# Side-chain replacements in a nanobody designed against UPF0250 protein CBB94_16490

Target, UPF0250 protein CBB94_16490 from Gammaproteobacteria: MRVNDGPKITFPCDYPIKVIGDGVVGLSDLVLNIASEYDDTLTADKLSERQSREGNYRSITIRFRATGEDQLALLFSALKKQDVIRMVL

Starting nanobody (VHH): QVQLQESGGGLVQPGGSLRLSCAASGLTSSMYLMSWYRQAPGKERELVATTSGLFDSTQYADSVKGRFTISRDNAKNTVSLQMNSLKPEDTAVYYCNLLSLKRGDFDDYWGQGTQVTVSS

Predicted starting complex, target first:
């Protein structure tokens, strides 16, 4: 018996997407360029970046304007195709 | 503090197999990414395989797909790399890497490396 059905997402909303990739120069620019194809309100100030302790990874958090499940799925697929991206949450 | 201990490297003939192992100690959760990287002399380090421990979240470098398999033993916090059909170009030092993602953590750790040599 399921205790919770999980939260329902009401669109449109601000959806925090976390992208974990290689600690390379330009990861944030790559992520911005890809995500901008799916959110025409997206600007660089809506992205934040964090390096891992030893620098092998970077985490980009996107304040993404989500308009539907199909839009999010397309974005996740586009991000996951990048060789330098390890995880999208 | 997380510590990584690699084993299983060695000398093998082309077409042979090796199984690398990496044991992580000091972990307090299963929220981590484990990877194998390799570096041949004079070359940049490259990703070989990665797993987040979820059943569907593995990645492989194109050069090893179909030949290498990454697997994880959650009971022992050990990741393994089964390497089959080895080629001379697989010769490298193989490094285990762990990225901890627990509750605001963003800490990565490296093992010391284990040498794999594929030669006649």
């Amino acid at each position: 018996m399921r205790v919770n059905d999980g939260p329902k997402i009401t669109f449109p909303c601000d959806y925090p997407i976390k992208v974990i990739g290689d600690g390379v120069v330009g990861l944030s620019d790559l992520v911005l360029n890809i995500a901008s194809e799916y959110d025409d309100t997206l600007t660089a100030d809506k992205l934040s970046e964090r390096q891992s302790r030893e620098g092998n990874y970077r985490s980009i958090t996107i304040r993404f304007r989500a308009t539907g499940e199909d839009q999010l799925a397309l974005l996740f697929s586009a991000l996951k195709k990048q060789d330098v991206i390890r995880m999208v949450l | 503090q997380v510590q990584l201990q690699e084993s299983g490297g060695g000398l093998v003939q082309p077409g042979g197999s090796l199984r690398l192992s990496c044991a992580a100690s000091g972990l307090t959760s299963s929220m981590y990414l484990m990877s194998w990287y390799r570096q041949a002399p004079g070359k940049e380090r490259e990703l070989v395989a990665t797993t987040s421990g979820l059943f569907d979240s593995t990645q492989y470098a194109d050069s090893v797909k179909g030949r290498f398999t990454i697997s994880r033993d959650n009971a022992k916090n050990t990741v393994s790399l089964q390497m089959n059909s080895l080629k001379p170009e697989d010769t490298a030092v193989y490094y285990c890497n762990l990225l901890s993602l627990k509750r605001g953590d963003f800490d990565d750790y490296w093992g010391q490396g284990t040498q794999v040599t594929v030669s006649s």

The site comprised target strand residues Ile20, Arg50, Gln51, Tyr57 to Ser59, Arg86 and Met87, with the Ser52 to Asn56 loop and Ile85. The nanobody met it through CDR1, CDR2, CDR3 and several framework residues. Numbering is sequential along each chain and follows no antibody scheme.

All structures and binding outcomes were computed, and none was tested by experiment. Each variant was compared with the parent sequence, meaning the best design up to that point.

## 1. L33F/F106M

Binder Leu33 in CDR1 packed against target Tyr57, Arg86 and Met87. Binder Phe106 in CDR3 lay against target Ile20, Arg50 to Ser52 and Tyr57 to Ser59, and formed a backbone hydrogen bond with Arg53. The double replacement was predicted to impair binding severely, and no reliable complex emerged. Added bulk at 33 or loss of the ring at 106 could have been responsible.

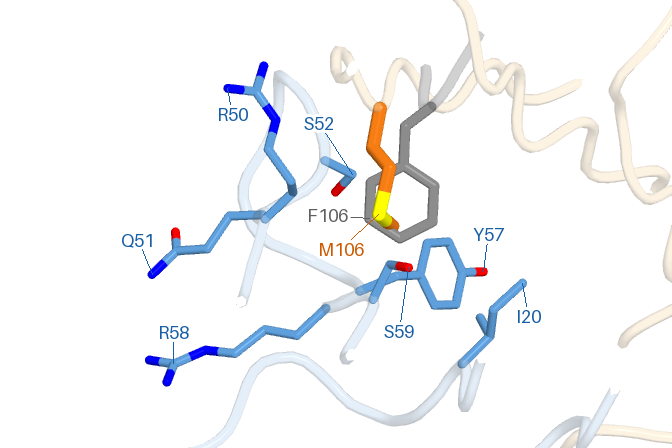
F106M is shown with target Ile20, Arg50 to Ser52 and Tyr57 to Ser59, with the old side chain in gray, the new one in orange and target residues in blue. Throughout, dashed lines are the polar contacts of just the one model drawn; a bond that most other predictions lack is treated as absent in the text.

## 2. L99F

In CDR3, binder Leu99 rested on target Tyr57. Phenylalanine here was strongly disfavored by the calculation, which could not place the nanobody with confidence. Although aromatic rings can stack, the space beside Tyr57 was probably too tight for another.

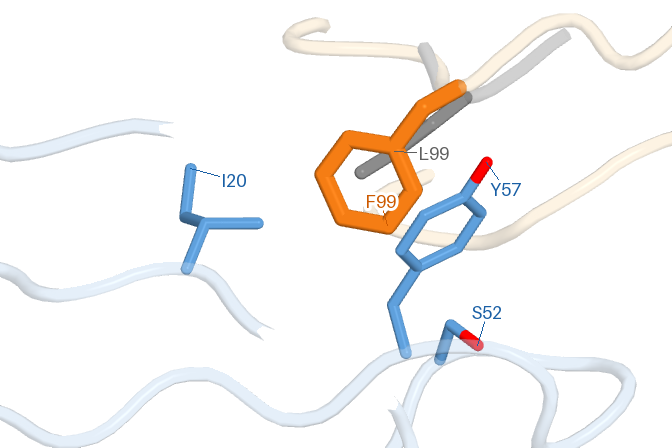
L99F is overlaid on the parent pose beside target Ile20, Ser52 and Tyr57.

## 3. Y32N

Binder Tyr32 in CDR1 had no persistent contact with the target. Its replacement by asparagine was predicted to improve binding. Asn32 also stayed off the target, but binder Phe55 in CDR2 now packed against target Met87 and Leu89. Removing the ring may have let the neighboring loop settle differently. Y32N was carried forward.

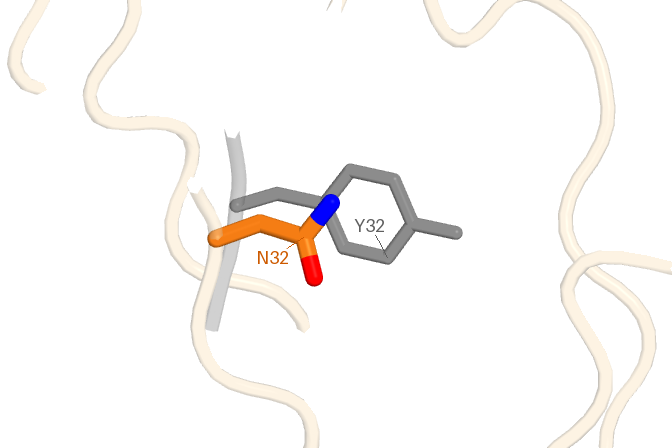
Y32N is shown with no target residue near enough to be drawn.

## 4. F55I/D108P

Binder Phe55 covered target Met87 and Leu89. In CDR3, binder Asp108 hydrogen-bonded to target Ser52 and the backbone of Arg53, Glu54 and Asn56, and also packed against Tyr57. Together, the replacements were expected to reduce affinity sharply, and the pose became uncertain. Proline cannot reproduce the carboxylate's hydrogen bonds and constrains the backbone, a plausible cause, although neither replacement was examined alone.

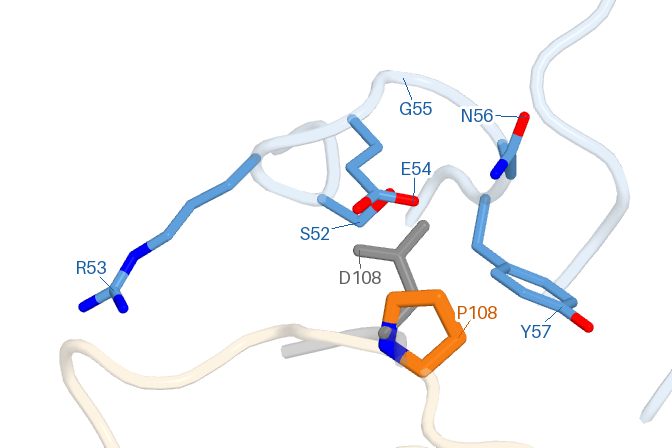
D108P is shown against target residues Ser52 to Tyr57.

## 5. F106Q

Glutamine replaced binder Phe106, which sat between target Ile20 and the Arg50 to Ser59 segment. The calculation heavily disfavored this variant and gave no dependable binding mode. A flexible, polar side chain was presumably a poor substitute for a flat, nonpolar ring in this recess.

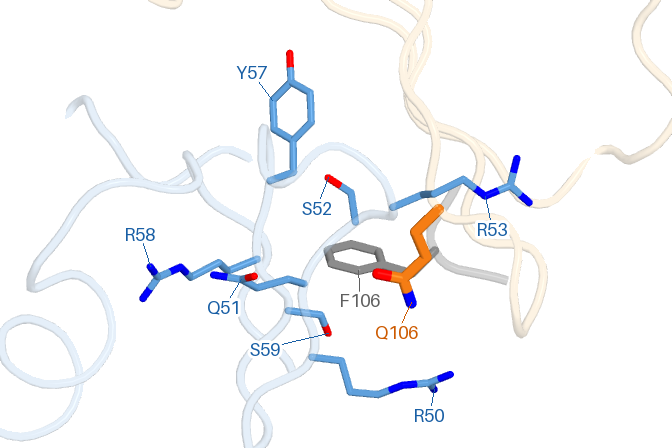
F106Q is shown with target Arg50 to Arg53 and Tyr57 to Ser59.

## 6. F106W

Tryptophan was placed at the same binder position, where phenylalanine contacted target Ile20, Arg50 and their neighbors. It was predicted to diminish binding greatly, leaving the complex poorly defined. Aromatic character was thus insufficient, and the larger indole probably exceeded the available room.

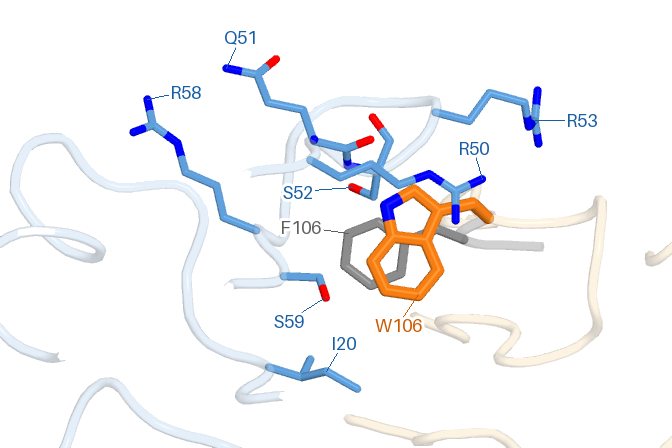
F106W is overlaid on the parent pose among target Ile20, Arg50 to Arg53, Arg58 and Ser59.

## 7. Q59A

In the parent sequence, binder Gln59 in CDR2 hydrogen-bonded to the backbone of target Ile85 and to Arg86, against which it also packed. Shortening it to alanine was expected to reduce affinity markedly. Ala59 kept no stable contact, suggesting that both the reach and the amide of glutamine helped secure this edge of the site.

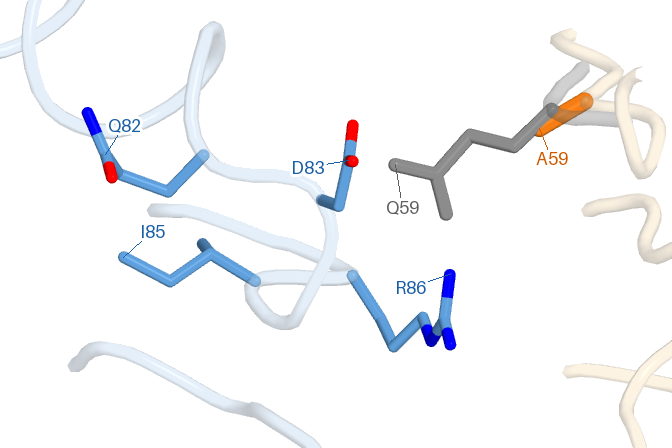
Q59A is shown near target Gln82, Asp83, Ile85 and Arg86.

## 8. L33R

Binder Leu33 lay against target Arg86 and Met87 in the parent sequence. Arginine was predicted to impair binding substantially, and no trustworthy pose was found. A long, cationic side chain may have crowded this patch and been repelled by Arg86.

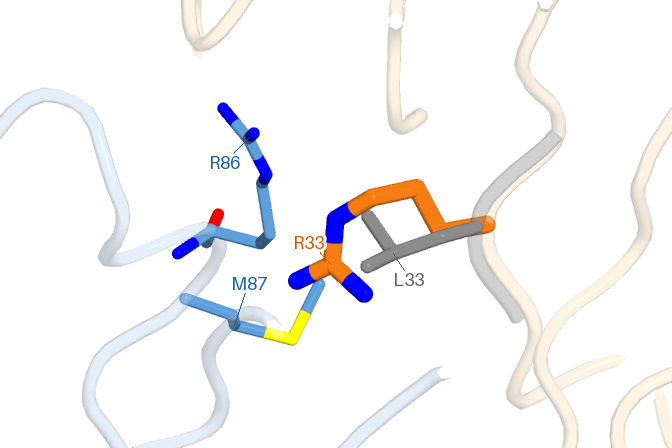
L33R is overlaid on the parent pose beside target Arg86 and Met87.

## 9. L99F

Phenylalanine again replaced binder Leu99, the neighbor of target Tyr57, this time with Asn32 present. The variant was strongly disfavored by the calculation and again lacked a reliable pose. Y32N apparently did nothing to relieve the presumed crowding.

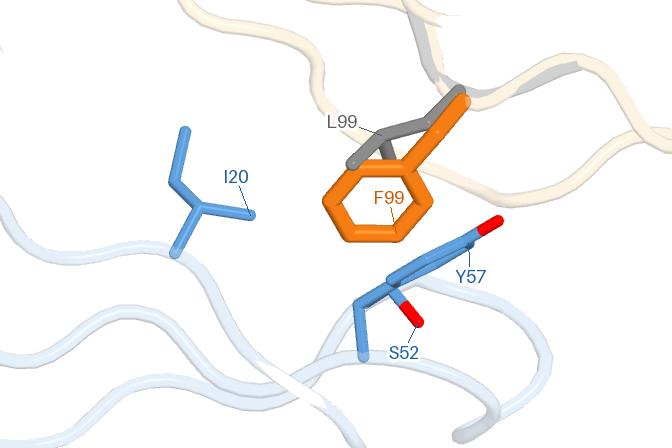
L99F is superimposed on the parent pose with target Ile20, Ser52 and Tyr57.

## 10. L101R

Binder Leu101 in CDR3 bridged target Ile20 and Met87. A large loss followed its replacement: arginine was predicted to diminish binding, and the nanobody's placement became doubtful. Setting a charge against these nonpolar residues, near target Lys18, was probably costly.

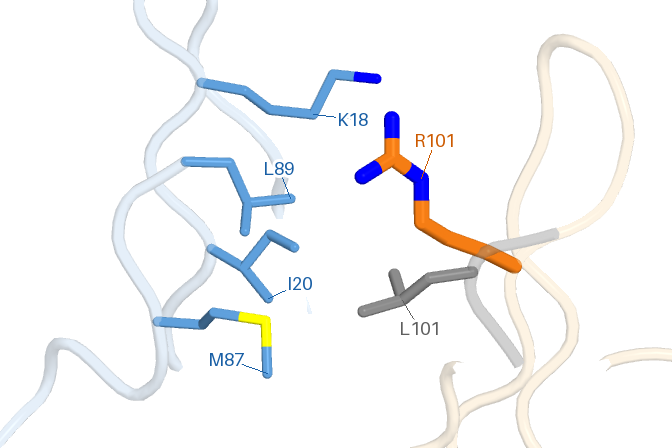
L101R is overlaid on the parent pose near target Lys18, Ile20, Met87 and Leu89.

## 11. L99Y/Y109W

Binder Leu99 contacted target Tyr57, while binder Tyr109, also in CDR3, leaned on target Arg53. Enlarging both was expected to reduce affinity greatly, and no convincing complex was obtained. The result agreed with poor tolerance of rings at 99, but left the effect of Trp109 unresolved.

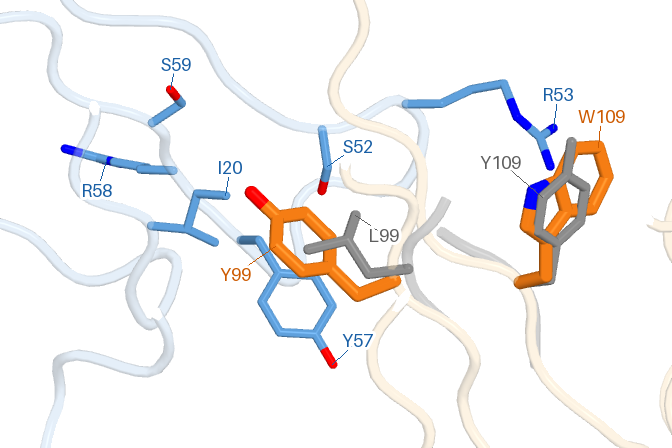
L99Y/Y109W is overlaid on the parent pose with target Ile20, Ser52, Arg53 and Tyr57 to Ser59.

## 12. F106L

Leucine replaced binder Phe106 in the recess lined by target Ile20, Arg50 to Ser52 and Tyr57 to Ser59. It was predicted to impair binding, though less than the other replacements at this position. Leu106 kept the backbone hydrogen bond to target Arg53 but packed only against Ser52 and Ser59. Binder Asp105 gained a salt bridge to target Arg50, while binder Leu47 lost contact with target Arg86. Leucine seemed to fit the recess without filling it.

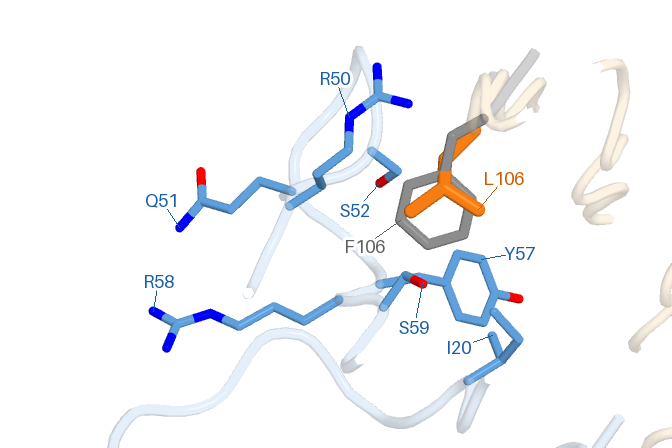
F106L is shown with target Ile20, Arg50 to Ser52 and Tyr57 to Ser59.

## 13. L54V/F55D

In CDR2, binder Leu54 had no lasting target contact, whereas Phe55 packed against target Met87 and Leu89. The pair of replacements was predicted to boost binding. Val54 took over the contacts with Met87 and Leu89, and Asp55 just reached target Lys80. The loop may have benefited from keeping nonpolar cover while bringing an acid near the lysine, but the contributions could not be separated. Both replacements entered the parent sequence.

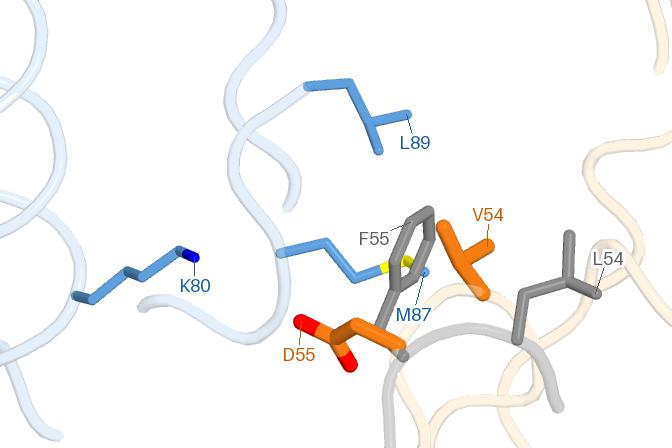
L54V/F55D is shown with target Lys80, Met87 and Leu89.

## 14. S52N

Binder Ser52 in CDR2 only grazed target Met87. Asparagine was predicted to leave binding essentially unchanged. Asn52 packed against Met87, but binder Gln59 no longer packed against target Arg86, so the two changes may have offset each other. Ser52 was retained.

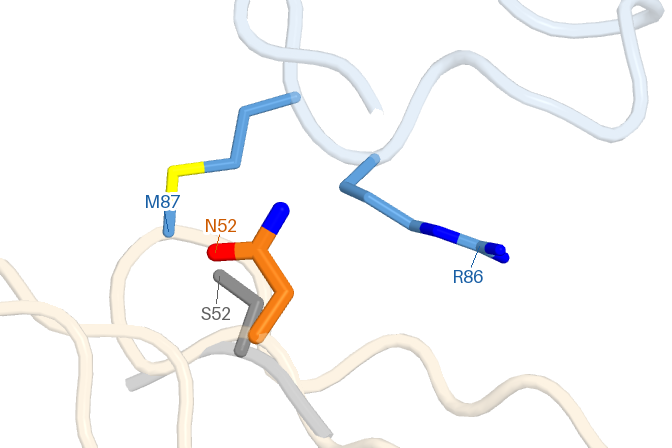
S52N is shown beside target Arg86 and Met87.

## 15. R103G/G104D

In CDR3, binder Arg103 made no consistent target contact, and Gly104 hydrogen-bonded through its backbone to target Arg50. The calculation neither favored nor disfavored this variant. Gly103 remained out of contact and Asp104 kept the hydrogen bond, while binder Gln59 lost its packing against target Arg86. A backbone-mediated contact may explain the tolerance for different side chains. The parent sequence was kept.

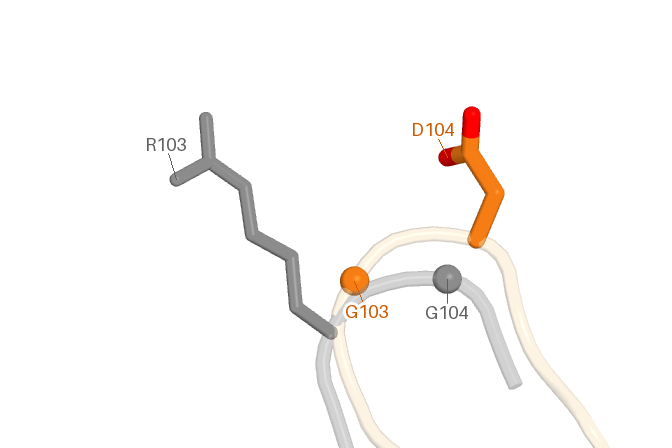
R103G/G104D is shown with no target residue in drawing range.

## 16. S35A

Binder Ser35 in CDR1 made marginal contact with target Tyr57. Alanine was expected to enhance affinity, and S35A was adopted. Ala35 touched Tyr57 just as lightly, so that contact did not explain the gain. Removing a hydroxyl from a possibly sheltered position may have helped.

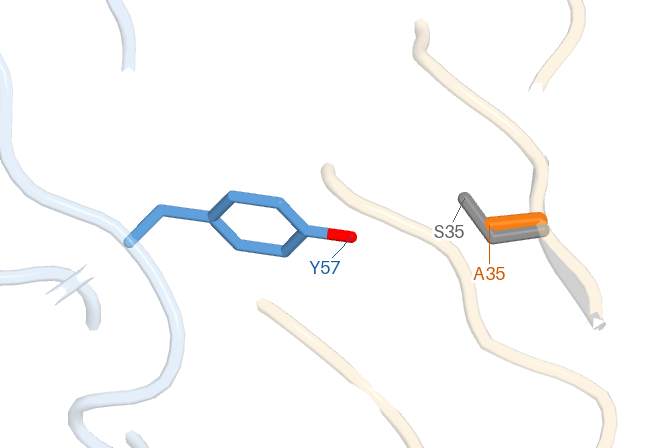
S35A is shown next to target Tyr57.

## Final design and requirements of the site

The best design overall, Y32N/S35A/L54V/F55D, had this sequence: QVQLQESGGGLVQPGGSLRLSCAASGLTSSMNLMAWYRQAPGKERELVATTSGVDDSTQYADSVKGRFTISRDNAKNTVSLQMNSLKPEDTAVYYCNLLSLKRGDFDDYWGQGTQVTVSS

It was strongly favored by the calculation over the starting nanobody. Its interface was confidently predicted and included a salt bridge between binder Asp55 and target Lys80.

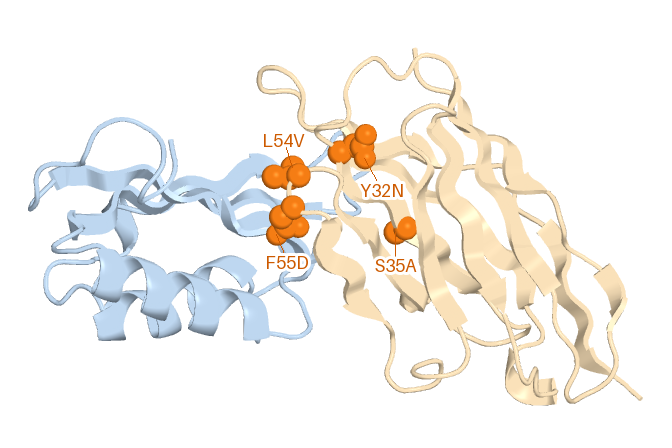
The final complex is shown with the target in pale blue, the binder in pale orange and side chains that differ from the start as orange spheres.

The predictions favored keeping a closely fitted nonpolar core on the binder: Phe106 in the recess beside target Ile20 and Arg50, Leu99 on Tyr57, and Leu33 and Leu101 around Met87. They also favored a long polar side chain, Gln59, reaching target Ile85 and Arg86. The modelled interface further rested on binder Asp108 bonding to the target's Ser52 to Asn56 loop, and on binder Tyr37 and Asn97 bonding to target Tyr57.

Predicted gains came from smaller side chains outside these anchors: Asn32, Ala35, and the pairing of nonpolar Val54 with acidic Asp55, which faced target Met87, Leu89 and Lys80. Binder positions 52, 103 and 104 tolerated the changes tried. The calculations argued against rings at 99, arginine at 33 or 101, truncation at 59, and larger, smaller or polar substitutes for Phe106. Proline at 108 was also suspect, although it was examined only in combination.